Side-chain swaps in a minibinder against a halobacterial protein

The target was a pyridoxamine 5'-phosphate oxidase family protein from Halobacteria.

Target sequence: MRELSSDEIDEVLTRNGIGILGLTSDGQPYTIPMSFGYDGERMAFPMQWGTGYEGRKERYAEANANASFAVYEQDPDRPQHWRSIVMLGELYEVEDEHEDRAFASLAANAEFAPDLGVWGVPFDEVELRLFGLAVDECTGREFSPRP

Starting minibinder sequence: MTEEEVIALVESVDYSGLPDEEDREEFKRQAIETILENPDIRGNEFKAAAILRMMFFSFRDMVRERLAREAQ

Folding the sequences together gives this model.
């Protein structure tokens, strides 16, 4: 197992578009697939407000900004190599001046989880909020078979 | 965005995930309409591109679910 460099972490985050978001409320963890964008500096998470199961992602995100985010991939250039990124930090809502970059990163390579559905709903009824992660800790790792 | 720019944006999507032409045309029609009818989306090309991508994945997943039910 090898630690990834910052450049390698950037590469993994740039070529992937979905990961796993970890949330908590009163000590209870809750994890969900979460689409993301990455512009080389900031993460962008599109949260469709009011459509989550029983409103859990909304309640957890509002109750506690502390969050984790993980990305796991098979290296497309070296199929016997697997890479993971784990981030810990605090969620924040993206400010207006950063929205364009956040949207651009989502448009570039974001992949969307099956339960994030906007089709068939009048768009003015879809409440989309953009979040970022203020990263406190970031660890990248590569797992490969022995030589 | 002009109507022509919106059409060009919607046509730029990779439709390989929707093999049926009728599904592609249904998606294109509704996506164009959604963007044109929503000033906040139409007025921001970055937002329009992101929303279009979200709509595509949602539509594709709906089509896949429909096809899975029909195969049962």
């Amino acid at each position: 197992m090898r630690e990834l460099s910052s450049d390698e972490i950037d590469e993994v985050l740039t070529r992937n578009g979905i990961g796993i978001l970890g949330l908590t409320s009163d000590g209870q963890p809750y994890t969900i697939p979460m689409s993301f964008g990455y512009d080389g500096e900031r993460m962008a998470f599109p949260m469709q407000w009011g459509t989550g199961y029983e409103g859990r992602k909304e309640r957890y995100a509002e109750a506690n900004a502390n969050a984790s985010f993980a990305v796991y991939e098979q290296d497309p250039d070296r199929p016997q190599h697997w890479r993971s990124i784990v981030m810990l930090g605090e969620l924040y809502e993206v400010e207006d001046e950063h929205e364009d970059r956040a949207f651009a990163s989502l448009a570039a390579n974001a992949e969307f989880a099956p339960d994030l559905g906007v089709w068939g709903v009048p768009f003015d009824e879809v409440e989309l909020r953009l979040f970022g992660l203020a990263v406190d800790e970031c660890t990248g790792r590569e797992f490969s078979p022995r030589p | 965005m002009t109507e022509e720019e919106v059409i060009a944006l919607v046509e730029s999507v990779d439709y390989s995930g929707l093999p049926d032409e009728e599904d592609r045309e249904e998606f294109k029609r509704q996506a164009i309409e959604t963007i044109l009818e929503n000033p906040d989306i139409r007025g921001n090309e970055f937002k329009a591109a992101a929303i279009l991508r979200m709509m595509f994945f949602s539509f594709r997943d709906m089509v896949r679910e429909r096809l899975a039910r029909e195969a049962q």

All structures and binding outcomes described here were predicted by computer, and none was measured in an experiment.

The first round made two swaps in the binder's fourth helix, Ala49→Tyr/Ser58→Asp, and the target was predicted to be held far more weakly. Ala49 had only grazed target Ala107, while Ser58 had hydrogen-bonded to the backbone of target Val118 and Trp119. The variant could not be placed reliably on the target, so its contacts offered no explanation, and neither swap could be blamed alone. The starting sequence remained the working design.

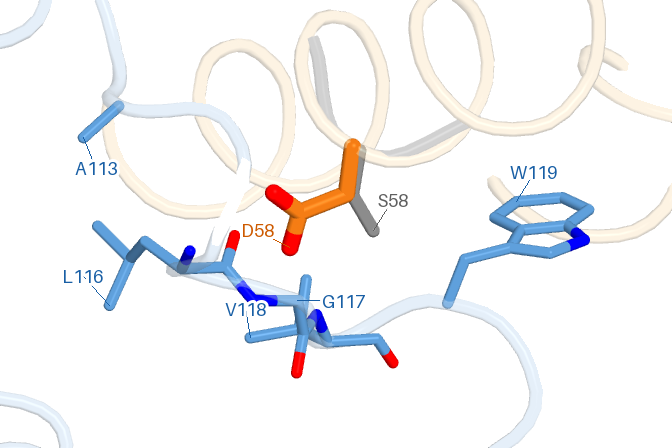
Ser58→Asp near target Val118 and Trp119, with the variant laid onto the earlier pose, the old side chain gray, the new one orange and target residues blue. Throughout, dashed lines are the polar contacts of just the one model drawn; the text goes by what most predictions agree on, which may be fewer bonds.

Once Met54→Trp was made in round two, the modelled interaction was undermined. In the middle of the fourth helix, tryptophan lay against target Phe112 and Leu128, as methionine had. Some contacts formed nearby, but binder Phe27 and Gln30 left target Trp119, and binder Ala50 left target Phe103. The rigid ring may have crowded a space that flexible methionine filled comfortably. Met54 stayed.

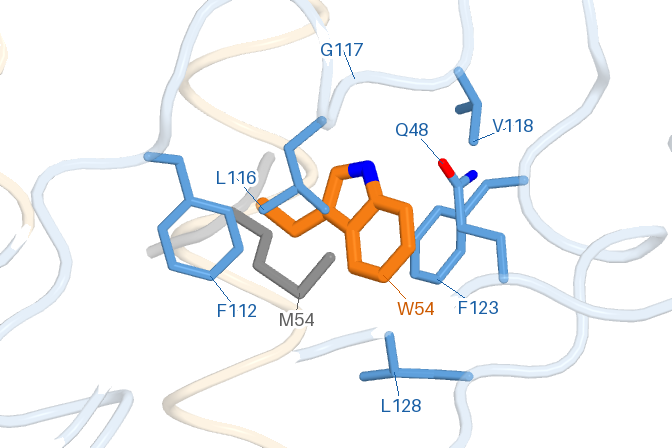
Met54→Trp among target Phe112, Leu116, Val118 and Leu128.

Under Phe46→Asp, in round three, predicted affinity went down. Phe46, early in the fourth helix, had rested against target Asp100, whereas aspartate met target Phe103 and Ala104, perhaps because the like charges repelled each other. Binder Ala50 gained contacts, but further along the helix Met54 lost target Phe112 and Leu128. The swap was dropped.

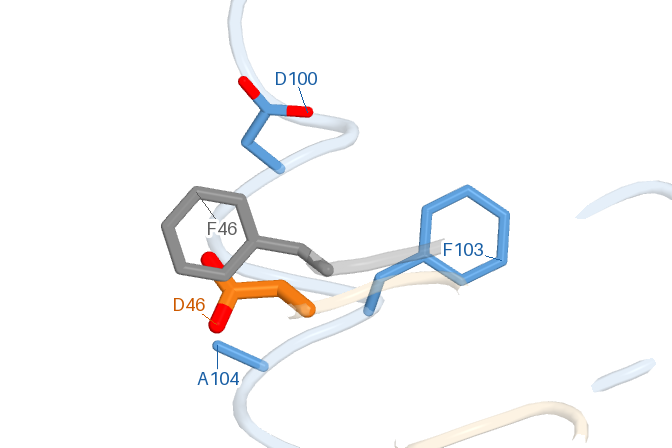
Phe46→Asp beside target Asp100, Phe103 and Ala104.

As far as predicted binding went, Phe57→Gln in round four was beneficial. This fourth-helix phenylalanine had leaned on target Phe112, and glutamine instead hydrogen-bonded to the backbone of target Ala110 and Phe112. Loops often leave backbone groups without partners, and an amide, which both donates and accepts hydrogen bonds, probably suited this one better than a ring did. Binder Arg53 also gained a bond to the backbone of target Ala107, although Ser58 lost its bond to target Trp119. Gln57 entered the working design.

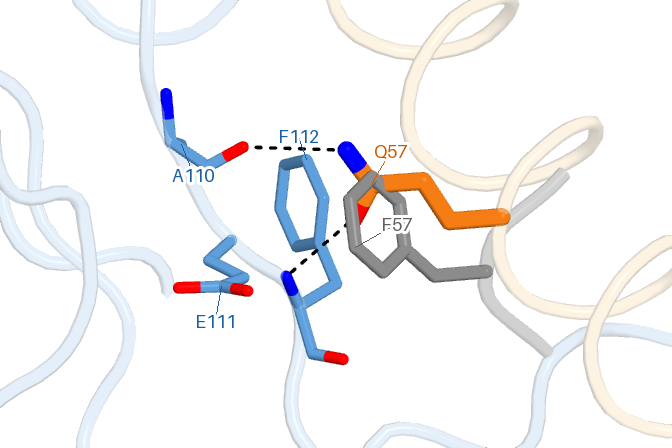
Phe57→Gln beside target Ala110, Glu111 and Phe112.

With Ala49→Ser/Gln57→Met, in round five, the target was expected to be held much more weakly. No trustworthy bound arrangement emerged. A methionine side chain could not reproduce glutamine's bonds to the backbone of target Ala110 and Phe112, but phenylalanine had managed without them, so that loss seemed an incomplete explanation. Serine, which favors helices less than alanine does, may have contributed. Neither swap was kept.

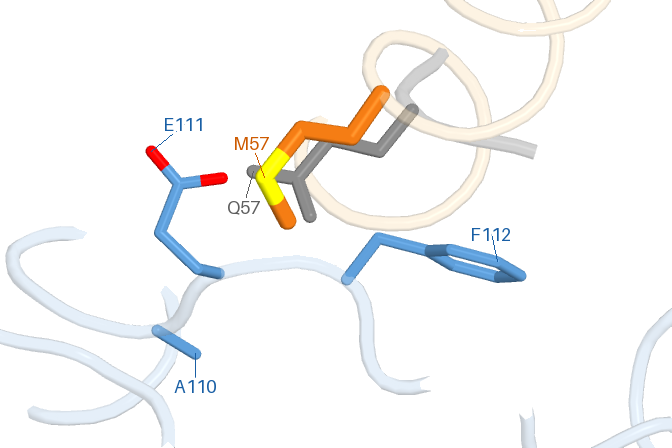
Gln57→Met with target Ala110, Glu111 and Phe112.

Once Lys47→Arg was introduced in round six, the computed interaction weakened. Arginine kept this fourth-helix position's contact with target Phe103 and added a hydrogen bond to the backbone of target Leu128. The contacts did not explain the decline, a reminder that an extra hydrogen bond need not improve a design. Lys47 was retained.

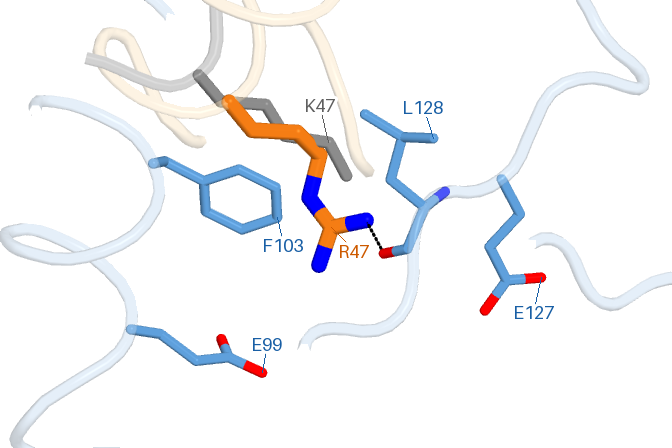
Lys47→Arg near target Phe103, Glu127 and Leu128.

Under Thr34→Tyr, in round seven, predicted affinity went up. Threonine, in the binder's second helix, had touched only target Phe123. Tyrosine reached target Val118 as well and hydrogen-bonded to the backbone of target Val121 and Phe123. A ring tipped with a hydroxyl plausibly suited a loop offering both greasy side chains and free backbone groups. Binder Asn38, Asp40 and Lys47 also made new contacts with target Phe123, while Met62 slipped off target Trp119. Tyr34 joined Gln57 in the working design.

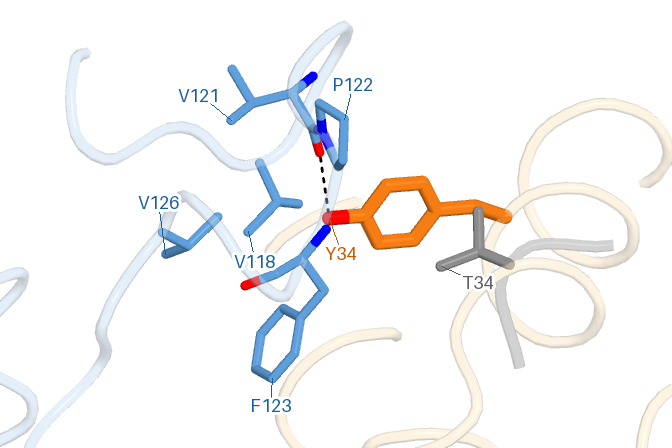
Thr34→Tyr among target Val118, Val121 and Phe123.

For predicted binding, Phe46→Pro in round eight was detrimental. Proline still touched target Asp100, but binder Tyr34 lost its bond to target Val121, and binder Asn38 came away from target Phe123. Proline restricts the backbone and offers less surface than phenylalanine, so it may have shifted how the binder sat. The working design kept Phe46.

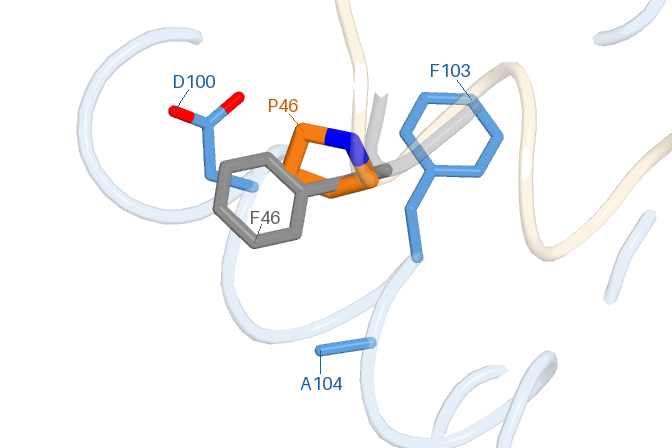
Phe46→Pro beside target Asp100, Phe103 and Ala104.

With Asn38→Leu/Ala50→Met, in round nine, the modelled hold on the target became far weaker. The binder settled in a different orientation. Asn38, in a binder loop, had touched target Phe123 and bonded to its backbone, whereas leucine merely brushed target Ala107. Ala50, in the fourth helix, had nestled against target Phe103 and Ala107, whereas methionine only skimmed target Leu128. Crowding at position 50 was a plausible cause, though it was not tested alone. Both swaps were discarded.

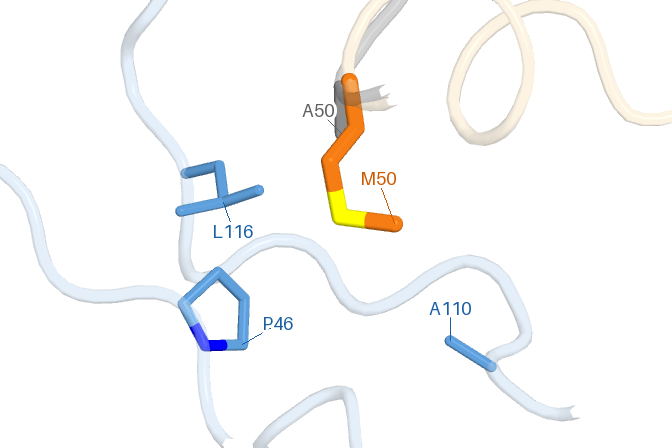
Ala50→Met near target Pro46, Ala110 and Leu116, with the old binder laid onto the new pose.

Once Gln30→Ile/Ala50→Tyr was made in round ten, the predicted interaction was severely undermined. Isoleucine, in the second helix, kept glutamine's contact with target Trp119. Tyrosine kept alanine's partners and added target Pro46, Leu106 and Leu128. However, binder Arg53 and Met54 lost target Phe112, and Met55 lost a backbone hydrogen bond with target Trp119. The large ring may have acted as a wedge, although a cost from isoleucine could not be excluded. The pair was set aside.

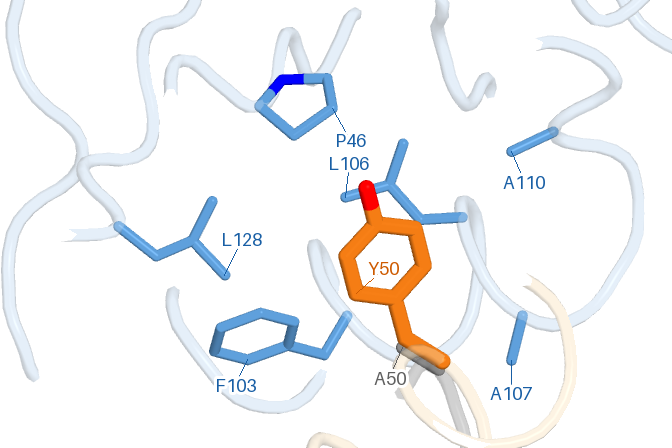
Ala50→Tyr among target Pro46, Phe103, Leu106, Ala107 and Leu128.

Under Phe27→Arg/Phe46→Trp, in round eleven, computed affinity fell steeply. Phe27, in the second helix, had lain against target Trp119, and Phe46 against target Asp100, but the variant had no dependable placement. Trading an aromatic contact for a charge could have hurt, as could enlarging the ring at position 46. The working design was unchanged.

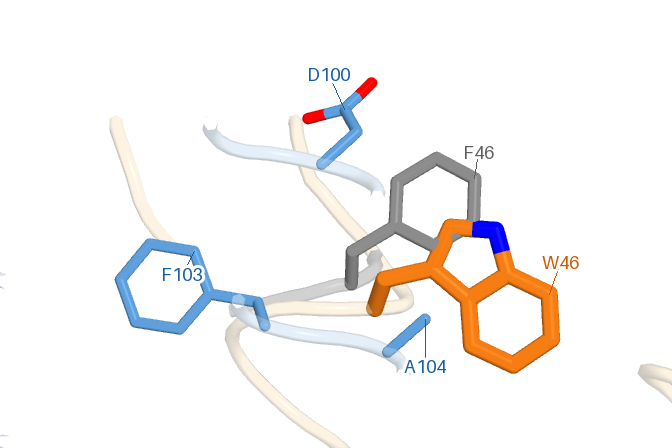
Phe46→Trp with target Asp100, Phe103 and Ala104.

As far as modelled binding went, Arg53→Gln/Met55→Leu in round twelve was highly detrimental. Both positions lay in the fourth helix. Arg53 had bonded to the backbone of target Ala107, Ala108 and Ala110, while Met55 had pressed against target Val118 and Trp119. Glutamine lacks arginine's reach and charge, and branched leucine is less adaptable than methionine. With no credible complex to inspect, either remained a possible cause, and both swaps were dropped.

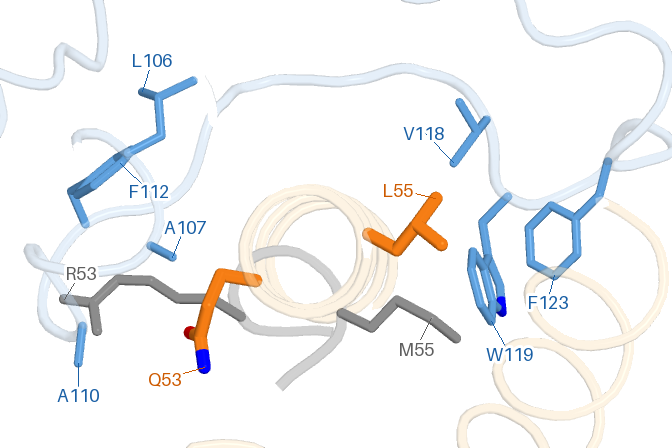
Arg53→Gln/Met55→Leu with target Ala107, Ala110, Phe112, Val118 and Trp119.

With Tyr34→Phe/Met55→Arg, in round thirteen, the target was predicted to be held far more loosely. The variant's position on the target was uncertain. Phenylalanine lacked the hydroxyl that tyrosine had offered the backbone of target Val121 and Phe123, and arginine put a charge where methionine had met the nonpolar target Val118 and Trp119. Either could have been costly, and neither was carried forward.

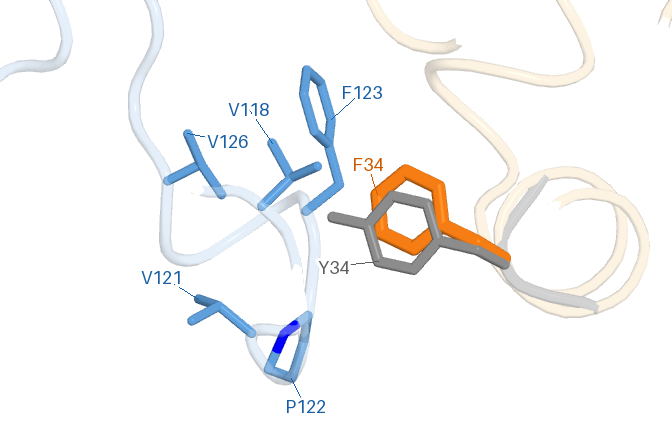
Tyr34→Phe near target Val118, Val121 and Phe123, with the variant laid onto the earlier pose.

Once Gln30→His/Ser58→Glu was made in round fourteen, the predicted interaction was strengthened. Histidine lay against target Trp119, as glutamine had. Ser58 by then only grazed target Pro114 and Trp119, whereas glutamate fitted against target Gly117 and Trp119 and bonded to the backbone of Val118 and Trp119. Its length probably brought a carboxylate within reach of the loop's backbone NH groups. Binder Met62 regained target Trp119, though some contacts with target Phe123 lapsed. Both swaps entered the working design, and the credit could not be divided between them.

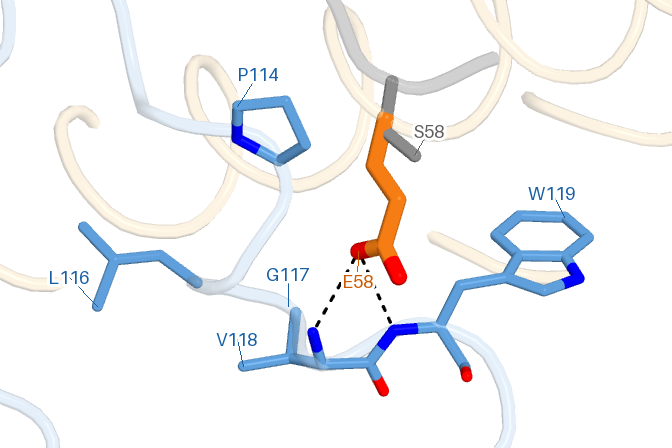
Ser58→Glu beside target Gly117, Val118 and Trp119.

Under Asn38→Ile/Asn44→Lys, both in binder loops, expected affinity went down in round fifteen. Isoleucine still touched target Phe123, but lysine found no lasting partner where Asn44 had hydrogen-bonded to target Asp100. An opposite charge thus did not guarantee a salt bridge. Binder Ile41 also lost target Phe123, and these losses may have outweighed new contacts made by Phe46 and Lys47. Both asparagines stayed.

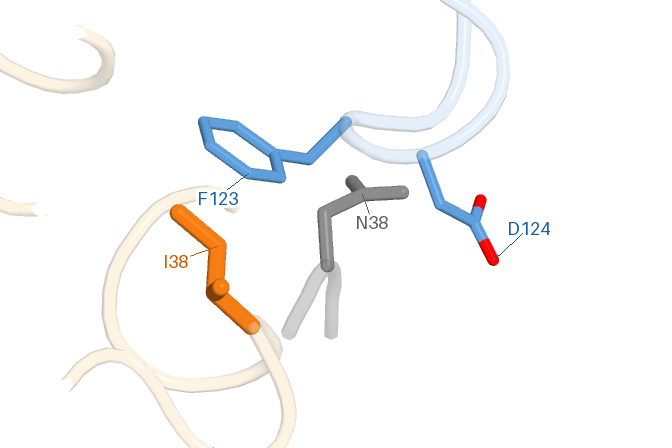
Asn38→Ile beside target Phe123 and Asp124.

For predicted binding, Gly43→Asn/Phe59→Tyr in round sixteen was roughly neutral. Position 43, in the third helix, had no consistent contact with the target before or after. In the fourth helix, tyrosine met target Trp119 as phenylalanine had, suggesting that the ring did the work and the hydroxyl added little. The swaps were not taken up.

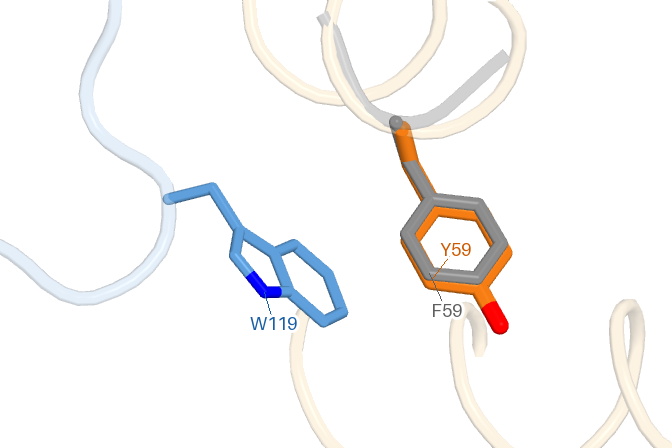
Phe59→Tyr beside target Trp119.

With Ile41→Leu, in round seventeen, the target was expected to be held about equally tightly. Both side chains reached target Phe123 from the third helix, and their similar size and greasiness probably made them interchangeable. Binder Tyr34 lost its contact with target Val118 at no evident cost. The working design kept Ile41.

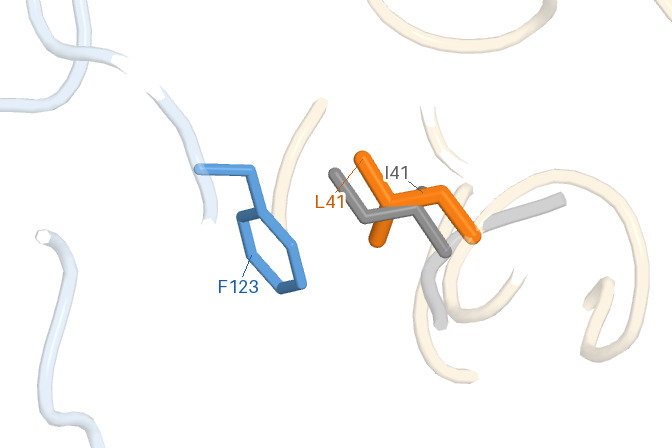
Ile41→Leu beside target Phe123.

Once Lys47→Phe was made in round eighteen, the modelled interaction was greatly weakened. The ring kept lysine's contact with target Phe103 and added target Phe123, while binder Phe46 gained target Ala104 and binder Ala50 lost target Ala107. These changes hardly explained so large a fall. Since arginine had also fared worse, the site may have preferred a slender side chain to one with a broad, flat end. Lys47 stayed.

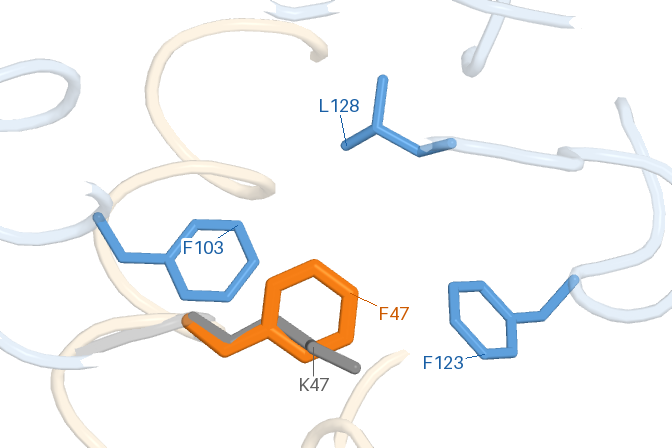
Lys47→Phe among target Phe103, Phe123 and Leu128.

The best design overall was the working design from round fourteen, which carried Gln30→His/Thr34→Tyr/Phe57→Gln/Ser58→Glu. It was predicted to bind far better than the starting design, and its interface was modelled with confidence.

Final minibinder sequence: MTEEEVIALVESVDYSGLPDEEDREEFKRHAIEYILENPDIRGNEFKAAAILRMMFQEFRDMVRERLAREAQ

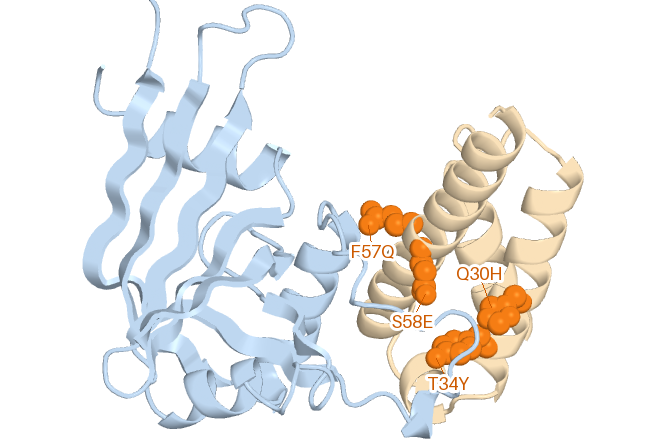
The whole final complex, with the target pale blue, the binder pale orange and the side chains that differ from the start shown as orange spheres.

Taken together, the predictions favored a binder that covered the target's aromatic side chains and offered hydrogen bonds to the loop backbone beside them. Binder Phe27, His30, Met55, Phe59 and Met62 gathered around target Trp119, while binder Tyr34, Asn38, Ile41 and Ile51 surrounded target Phe123. These patches were mostly aromatic or nonpolar, and they tolerated leucine at position 41 and tyrosine at 59. Each improvement included a polar group that reached target backbone: Gln57 at target Ala110 and Phe112, Tyr34 at target Val121, and Glu58, introduced together with His30, at target Val118 and Trp119.

Along the target helix and the loop after it, the predictions favored keeping the binder's original residues. These were Asn44 for its hydrogen bond to target Asp100, phenylalanine at 46, slender Lys47 and small Ala50 against target Phe103, long Arg53 reaching the backbone of target Ala110, and flexible Met54 against target Phe112.

The predictions disfavored aspartate or proline at binder position 46, arginine or phenylalanine at 47, and tryptophan at 54. Paired swaps argued, less conclusively, against bulk at 50, arginine at 27 or 55, and replacing Asn38, Asn44, Ala49 or Arg53. Several larger side chains touched more of the target and still lowered predicted affinity, so a new contact was best judged alongside what happened across the rest of the interface.